The starting design is an antibody Fv directed at a DUF4031 domain-containing protein.

Target: MSVYVDDAVVLWRGQRWAHMMADSLDELHAMAAQLGLPRRAFQNKTSGAHYDLTAALRENAIALGAVAISRHRDREQVRAVIRRAREQGRQGQPAATGAADSSCPR

Starting design: VH: QITLKESGPTLVKPTQTLTLTCTFSGFSLSTDDVFVSWIRQPPGKALEWLASIGSDDTTLNNPSLKSRLTVTKDTSKNQVVLTMTNMDPVDTATYYCARLTTDVDEGKLLDVWGQGTLVTVSS VL: DIQMTQSPSSLSTSVGDRVTITCRASQGISKPLAWYQQKPGKAPKLLIYAASNLQSGVASRFSGSGSGTDFTFTISSLQPEDVATYFCQQALMVQTTFGQGTKLEIK

Structure prediction before any mutation:
Amino acid sequence: MSVYVDDAVVLWRGQRWAHMMADSLDELHAMAAQLGLPRRAFQNKTSGAHYDLTAALRENAIALGAVAISRHRDREQVRAVIRRAREQGRQGQPAATGAADSSCPR
Amino acid sequence: QITLKESGPTLVKPTQTLTLTCTFSGFSLSTDDVFVSWIRQPPGKALEWLASIGSDDTTLNNPSLKSRLTVTKDTSKNQVVLTMTNMDPVDTATYYCARLTTDVDEGKLLDVWGQGTLVTVSS
Amino acid sequence: DIQMTQSPSSLSTSVGDRVTITCRASQGISKPLAWYQQKPGKAPKLLIYAASNLQSGVASRFSGSGSGTDFTFTISSLQPEDVATYFCQQALMVQTTFGQGTKLEIK
């Protein structure tokens, strides 16, 4: 069971952002809590359940054991991660407001 | 000005449950993105993190003590309560509460501490 | 679990001397490392955050450096009021861990 972070390539409000996803919501929320993210930052979208991370938080997540994934090098893995995140989305949690709402759909 | 203060019993018998209250002022566990953390220090030994509680009721407990610890808050009273069951003489320590900041670039910092309370576990 | 190992465990030196304390993380933590001072009978006080940034109101003789696994804390010229225990903290996660501490004394 793993937590994943993609590349910090989404520009929003002058910062680069990445998405954090996981094999389960429990793992996703546990990592977010350790990173100090409030639950209201959770993005429960049909595009996939995730948290948005700044580049700095992405590096912290990797230090905590999150697996870095890249759309350009790991297509099959990324597709599986996104598919699982989409299955998690809209299942039991209202969307929390977050910093990267409109700039993060994939 | 930000302050925290620990209160509760200073002497507990083995097997009893310890209840400590942290009363704080100068910040909000309902609106600020912070945690209150409980840290203990046995005499002459290292600091050990016990538990933290955040503004949205997120709680984290030390896995080695998980079944013994409960942390709750009452934001209307600016209080956090630590409950630790089945106390043993090895649990004799100074218990602190502290504010944990979560700034992205600065890290998870214990920037303001209570004065601490010594809890002795003895027959 | 991220373990923090400090060296030395104790140090006795003279006023005016340079003091160096090291902290090693069991795995890479990037920059979120903090240093604390604890005087006898008192709560710890945050001195340095993000490896090298001084907390407000902290004297400039204190400094820190490092990243990843190896971190250094320095007092450039020891003063009598610096007698204390110093320890590092991995500040990466809410479940934080501390070094075992370094007791600093004056000869």

All structures here are computed, and every verdict on binding comes from a prediction of the interface, not a measurement. Numbering is sequential along each chain. Binder residues carry VH or VL, and unprefixed residues belong to the target.

The light chain's CDR3 lies against two target helices, with VL V94 and VL Q95 hydrogen-bonding to Q34 and VL L92 covering N60, A63 and L64. The heavy chain takes the adjoining stretch: VH F35 and VH T102 meet the loop at G36, while VH D33 forms a salt bridge with R40.

## Mutant 1: VH D33→P + VL M93→I

In the parent sequence, VH D33 pairs with R40 and VL M93 rests against Q34 and L64. The mutant is predicted to bind more weakly. It cannot be placed reliably, so its contacts are unknown. Either the lost charge or isoleucine's branched shape could be responsible, and neither substitution is kept.

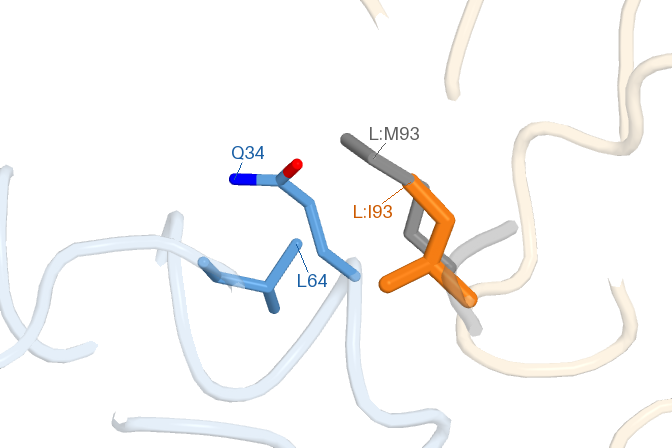
VL M93→I beside Q34 and L64, with the old side chain gray, the new one orange and target residues blue. In every panel, a dashed line is a polar contact in that particular model; the description keeps to bonds found in a majority of the models.

## Mutant 2: VH T102→N

VH T102 sits against G36. Swapping in asparagine leaves a stronger predicted binder. The new residue keeps that contact and hydrogen-bonds to the G36 backbone, probably because its amide reaches farther than threonine's hydroxyl. Although the VH D33 salt bridge is lost, this becomes the parent sequence.

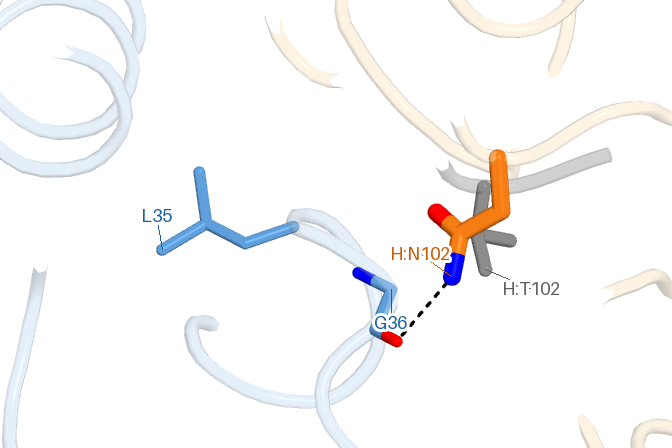
VH T102→N near L35 and G36.

## Mutant 3: VH F35→L + VL Q95→P

VH F35 touches G36, and VL Q95 bonds to Q34 through both backbone and side chain. Predicted binding is greatly diminished by the pair, and no dependable pose emerges. Proline lacks both a backbone NH and an amide side chain, a likely cost, though losing the aromatic ring may also matter.

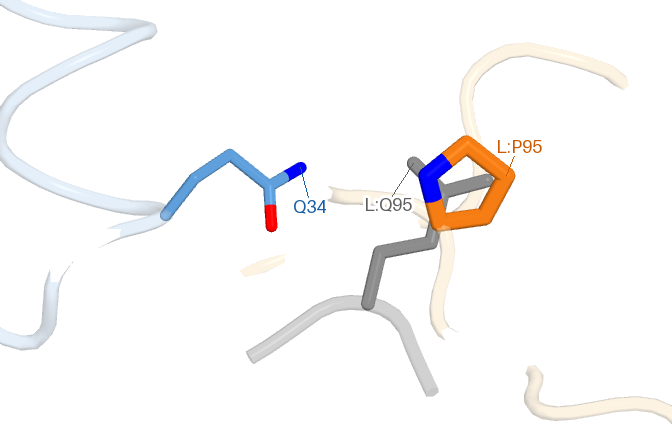
VL Q95→P and Q34, with the mutant laid onto the parent's pose.

## Mutant 4: VH F35→V + VH N102→T

Both outgoing residues contact G36, with VH N102 bonding to its backbone. Bearing these substitutions, the Fv is expected to bind far less strongly. Threonine gives up the hydrogen bond, and valine makes no lasting contact. Undoing mutant 2 probably explains part of the drop, and valine's short reach the rest.

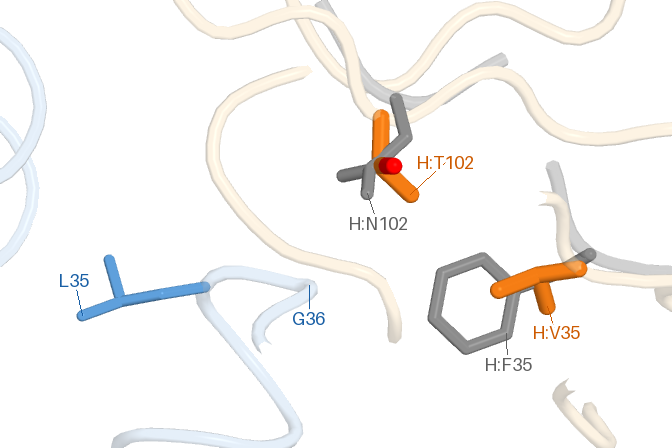
VH F35→V + VH N102→T near L35 and G36.

## Mutant 5: VH F35→W

The ring of VH F35 lies against G36. Compared with the parent sequence, the tryptophan mutant is modelled to bind more tightly. It touches A33 as well as G36, and VH S55 gains a hydrogen bond to R40. A broader ring plausibly covers more of the backbone that glycine leaves exposed. The substitution is carried forward.

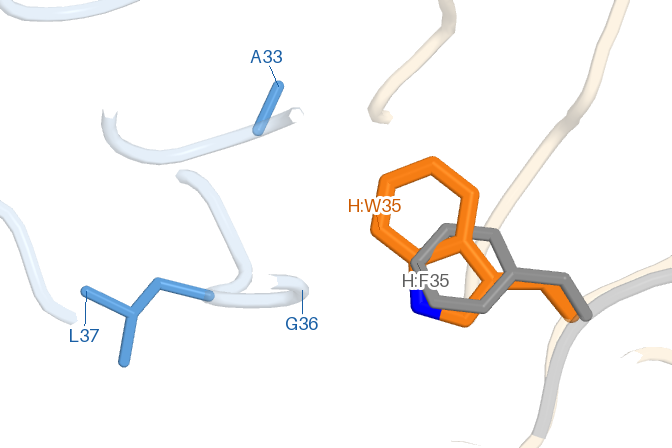
VH F35→W with A33, G36 and L37.

## Mutant 6: VL Q95→P

VL Q95 hydrogen-bonds to Q34. Swapping in proline alone leaves a much weaker predicted binder. Proline has no stable contact, and the Fv shifts, taking VH W35 off G36. New salt bridges to R39 and R40 do not compensate, suggesting that the bonds to Q34 help position the whole Fv.

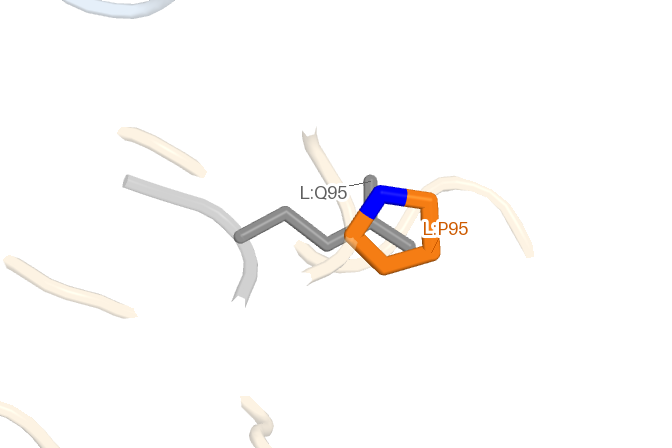
VL Q95→P, with the parent laid onto the mutant's pose.

## Mutant 7: VH V104→Y

VH V104 nestles against A56 and L57 while its backbone bonds to N60. Computed binding is diminished by tyrosine. The L57 and N60 contacts survive, but A56 is lost and VH W35 leaves A33. The larger side chain may fit poorly against this helix and unsettle its neighbours.

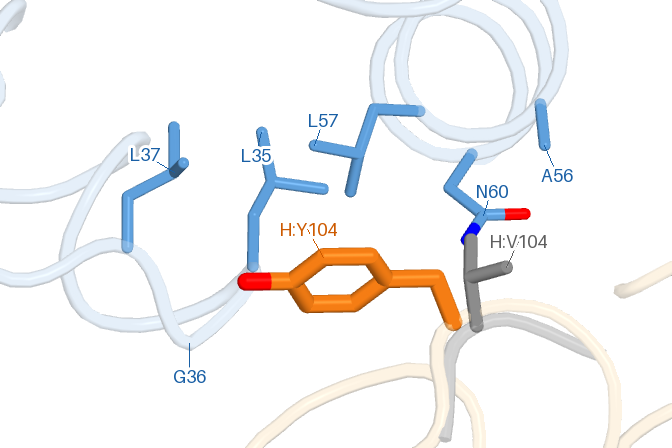
VH V104→Y among L35, G36, L37, A56, L57 and N60.

## Mutant 8: VH N102→F + VL G28→Q

VH N102 bonds to the G36 backbone, whereas VL G28 only grazes A63. With both replaced, the Fv is predicted to bind far less strongly, and its placement is uncertain. A phenyl ring cannot reproduce the amide's hydrogen bond, but losing glycine could also strain CDR-L1.

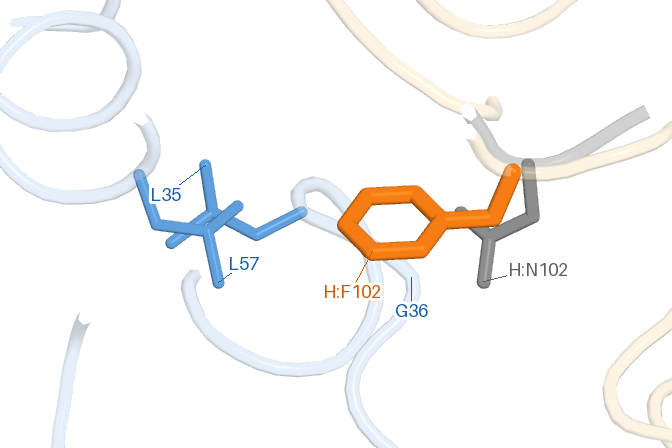
VH N102→F near L35, G36 and L57.

## Mutant 9: VH N102→T + VH K108→R

VH N102 and VH K108 bond to the backbone at G36 and L35, respectively. Mutant and parent are predicted to bind about equally. Threonine loses the G36 bond, while arginine keeps the L35 bond and adds another to N60. Loss and gain may cancel, and the parent sequence stays unchanged.

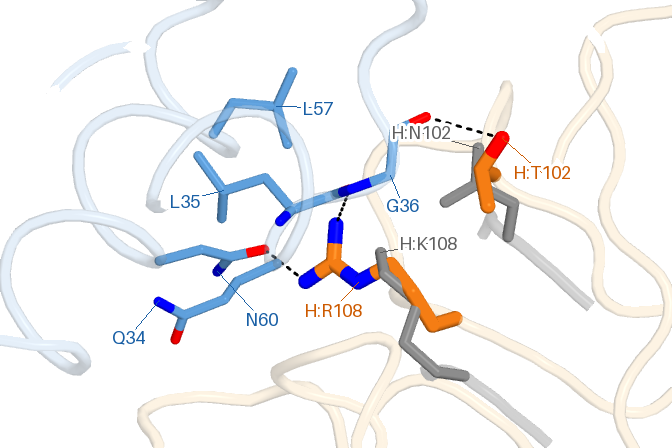
VH N102→T + VH K108→R with Q34, L35, G36, L57 and N60.

## Mutant 10: VH K108→R + VH L110→F

VH K108 bonds to the L35 backbone, and VH L110 has no consistent target contact. Swapping in this pair yields a stronger predicted binder. Arginine lies against L35 and hydrogen-bonds to both its backbone and N60, a span that likely suits the broad guanidinium group. VH F110 does not engage the target, so its contribution is unclear.

Elsewhere, VH W35 gains a bond to the G36 backbone, and VH D33 meets P38 and takes over R40 from VH S55 and VH D56. Both substitutions join the parent sequence.

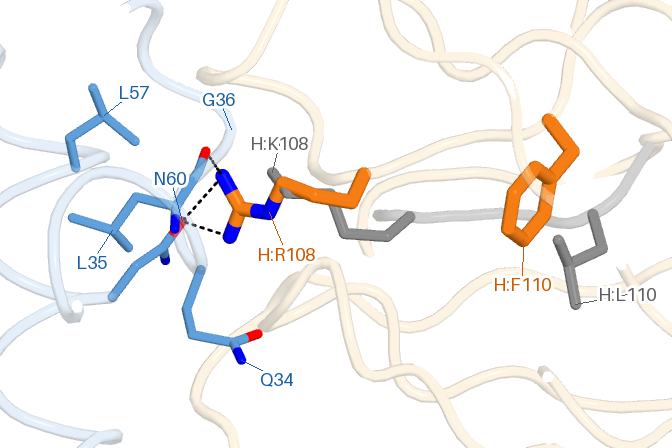
VH K108→R + VH L110→F with Q34, L35, G36, L57 and N60.

## Mutant 11: VH R108→K

VH R108 links L35 to N60. Predicted binding is sharply diminished by restoring lysine, which holds L35 but misses N60. The VH D33 contacts and the VH W35 hydrogen bond also disappear. Since VH F110 remains, this isolates arginine as important, probably for its bridging role.

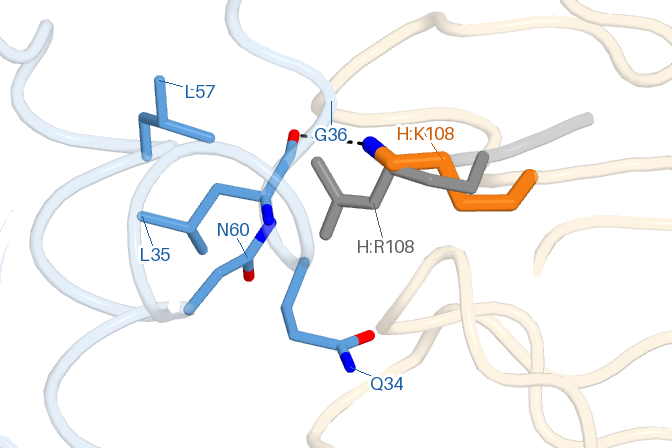
VH R108→K with Q34, L35, G36, L57 and N60.

## Mutant 12: VL P32→F

VL P32 only brushes N60. Against the parent sequence, the mutant is modelled to bind far more weakly. Phenylalanine makes fuller contact with N60, but VH D33 loses P38 and R40, and VH W35 loses its hydrogen bond. Added bulk or lost loop rigidity may alter how the Fv sits.

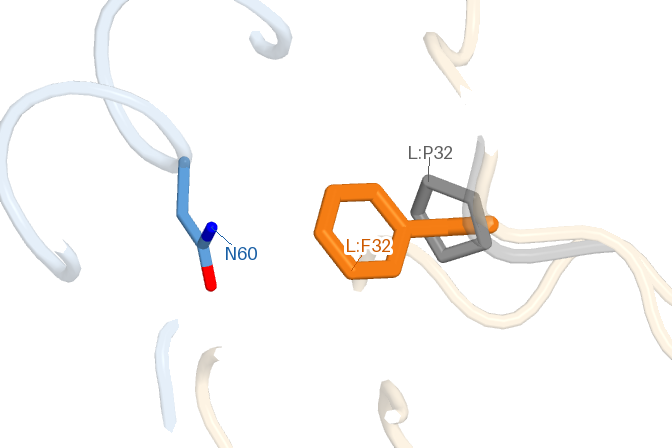
VL P32→F and N60, with the parent laid onto the mutant's pose.

## Mutant 13: VL G28→V

VL G28 makes glancing contact with A63. Swapping in valine leaves a far weaker predicted binder. Its contact is just as marginal and does not explain the drop, though the same heavy-chain contacts are lost as in mutant 12. The loop may need a backbone conformation that favors glycine.

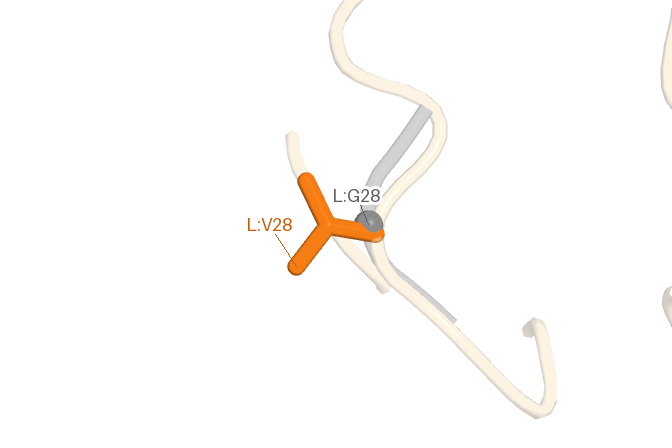
A close-up of VL G28→V.

## Mutant 14: VH W35→H

VH W35 covers A33 and G36 and bonds to the G36 backbone. Computed binding is essentially unaffected by histidine, which retains only the packing against G36. An aromatic ring there may be the main requirement, but the contacts do not explain why histidine matches tryptophan when phenylalanine falls short in an earlier parent. Tryptophan stays.

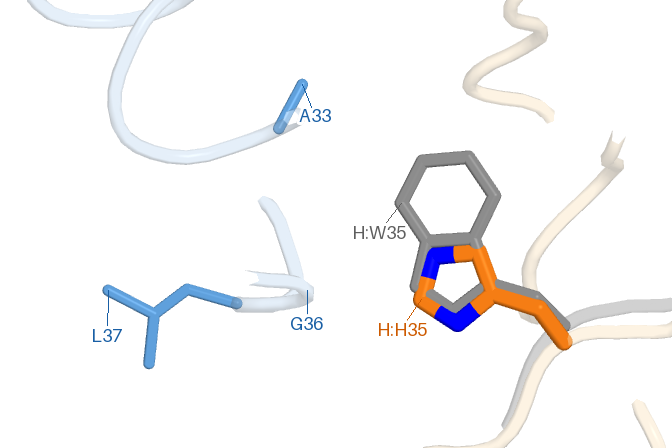
VH W35→H with A33, G36 and L37.

## Mutant 15: VH T31→W + VL S30→L

The VH T31 backbone bonds to R40, while VL S30 skims E59 and A63. Bearing both substitutions, the Fv is expected to bind much less strongly. Leucine settles against E59 and A63, but tryptophan finds no lasting contact, and P38 and R40 pass from VH D33 to VH D32. Either bulky residue could cause the rearrangement, and neither is kept.

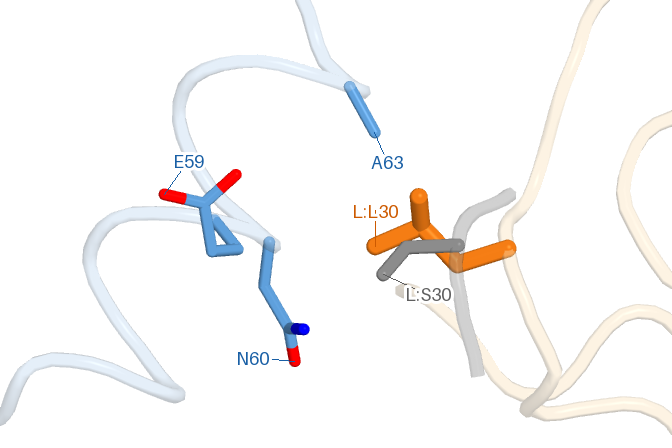
VL S30→L near E59, N60 and A63.

## What the predictions favor

The best design is mutant 10, carrying VH F35→W + VH T102→N + VH K108→R + VH L110→F. Its interface is confidently modelled, and its predicted binding is far better than the starting design's.

Final design: VH: QITLKESGPTLVKPTQTLTLTCTFSGFSLSTDDVWVSWIRQPPGKALEWLASIGSDDTTLNNPSLKSRLTVTKDTSKNQVVLTMTNMDPVDTATYYCARLTNDVDEGRLFDVWGQGTLVTVSS VL: DIQMTQSPSSLSTSVGDRVTITCRASQGISKPLAWYQQKPGKAPKLLIYAASNLQSGVASRFSGSGSGTDFTFTISSLQPEDVATYFCQQALMVQTTFGQGTKLEIK

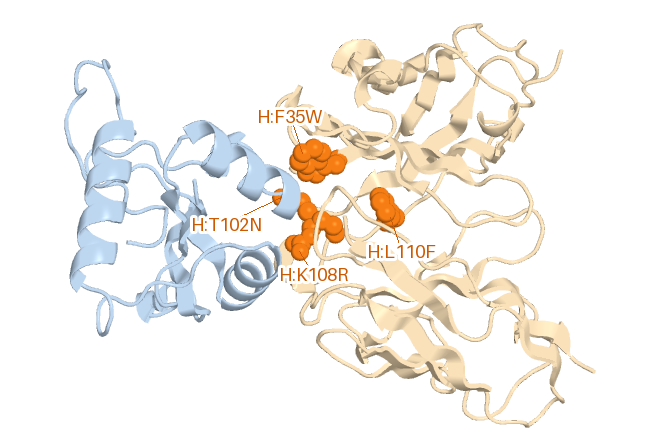
The final complex, with the target pale blue, the binder pale orange and side chains that differ from the start as orange spheres.

The predictions favor a binder that holds Q34 and satisfies the target backbone just beyond it. VL V94 and VL Q95 supply hydrogen bonds to Q34, while nonpolar VH L60, VL L92 and VL M93 cover the helices. Arginine at VH 108 bridges L35 and N60, and tryptophan or histidine at VH 35 covers G36. Asparagine is preferred at VH 102, although its G36 bond is not evident in the final model. Around this core, VH D33 pairs with R40, VH D56 meets R39, and VH D105 bonds to Q15 and T54.

The predictions disfavor proline at VL 95, tyrosine in place of compact VH V104, and larger residues at VL G28 or VL P32. Aliphatic residues at VH 35 and bulk at VH 31 or VL 30 also look risky, though they appear only in paired substitutions. Extra packing from CDR-L1 brings no predicted benefit in the mutants that gain it, where the heavy chain's hold on G36 through R40 is disturbed.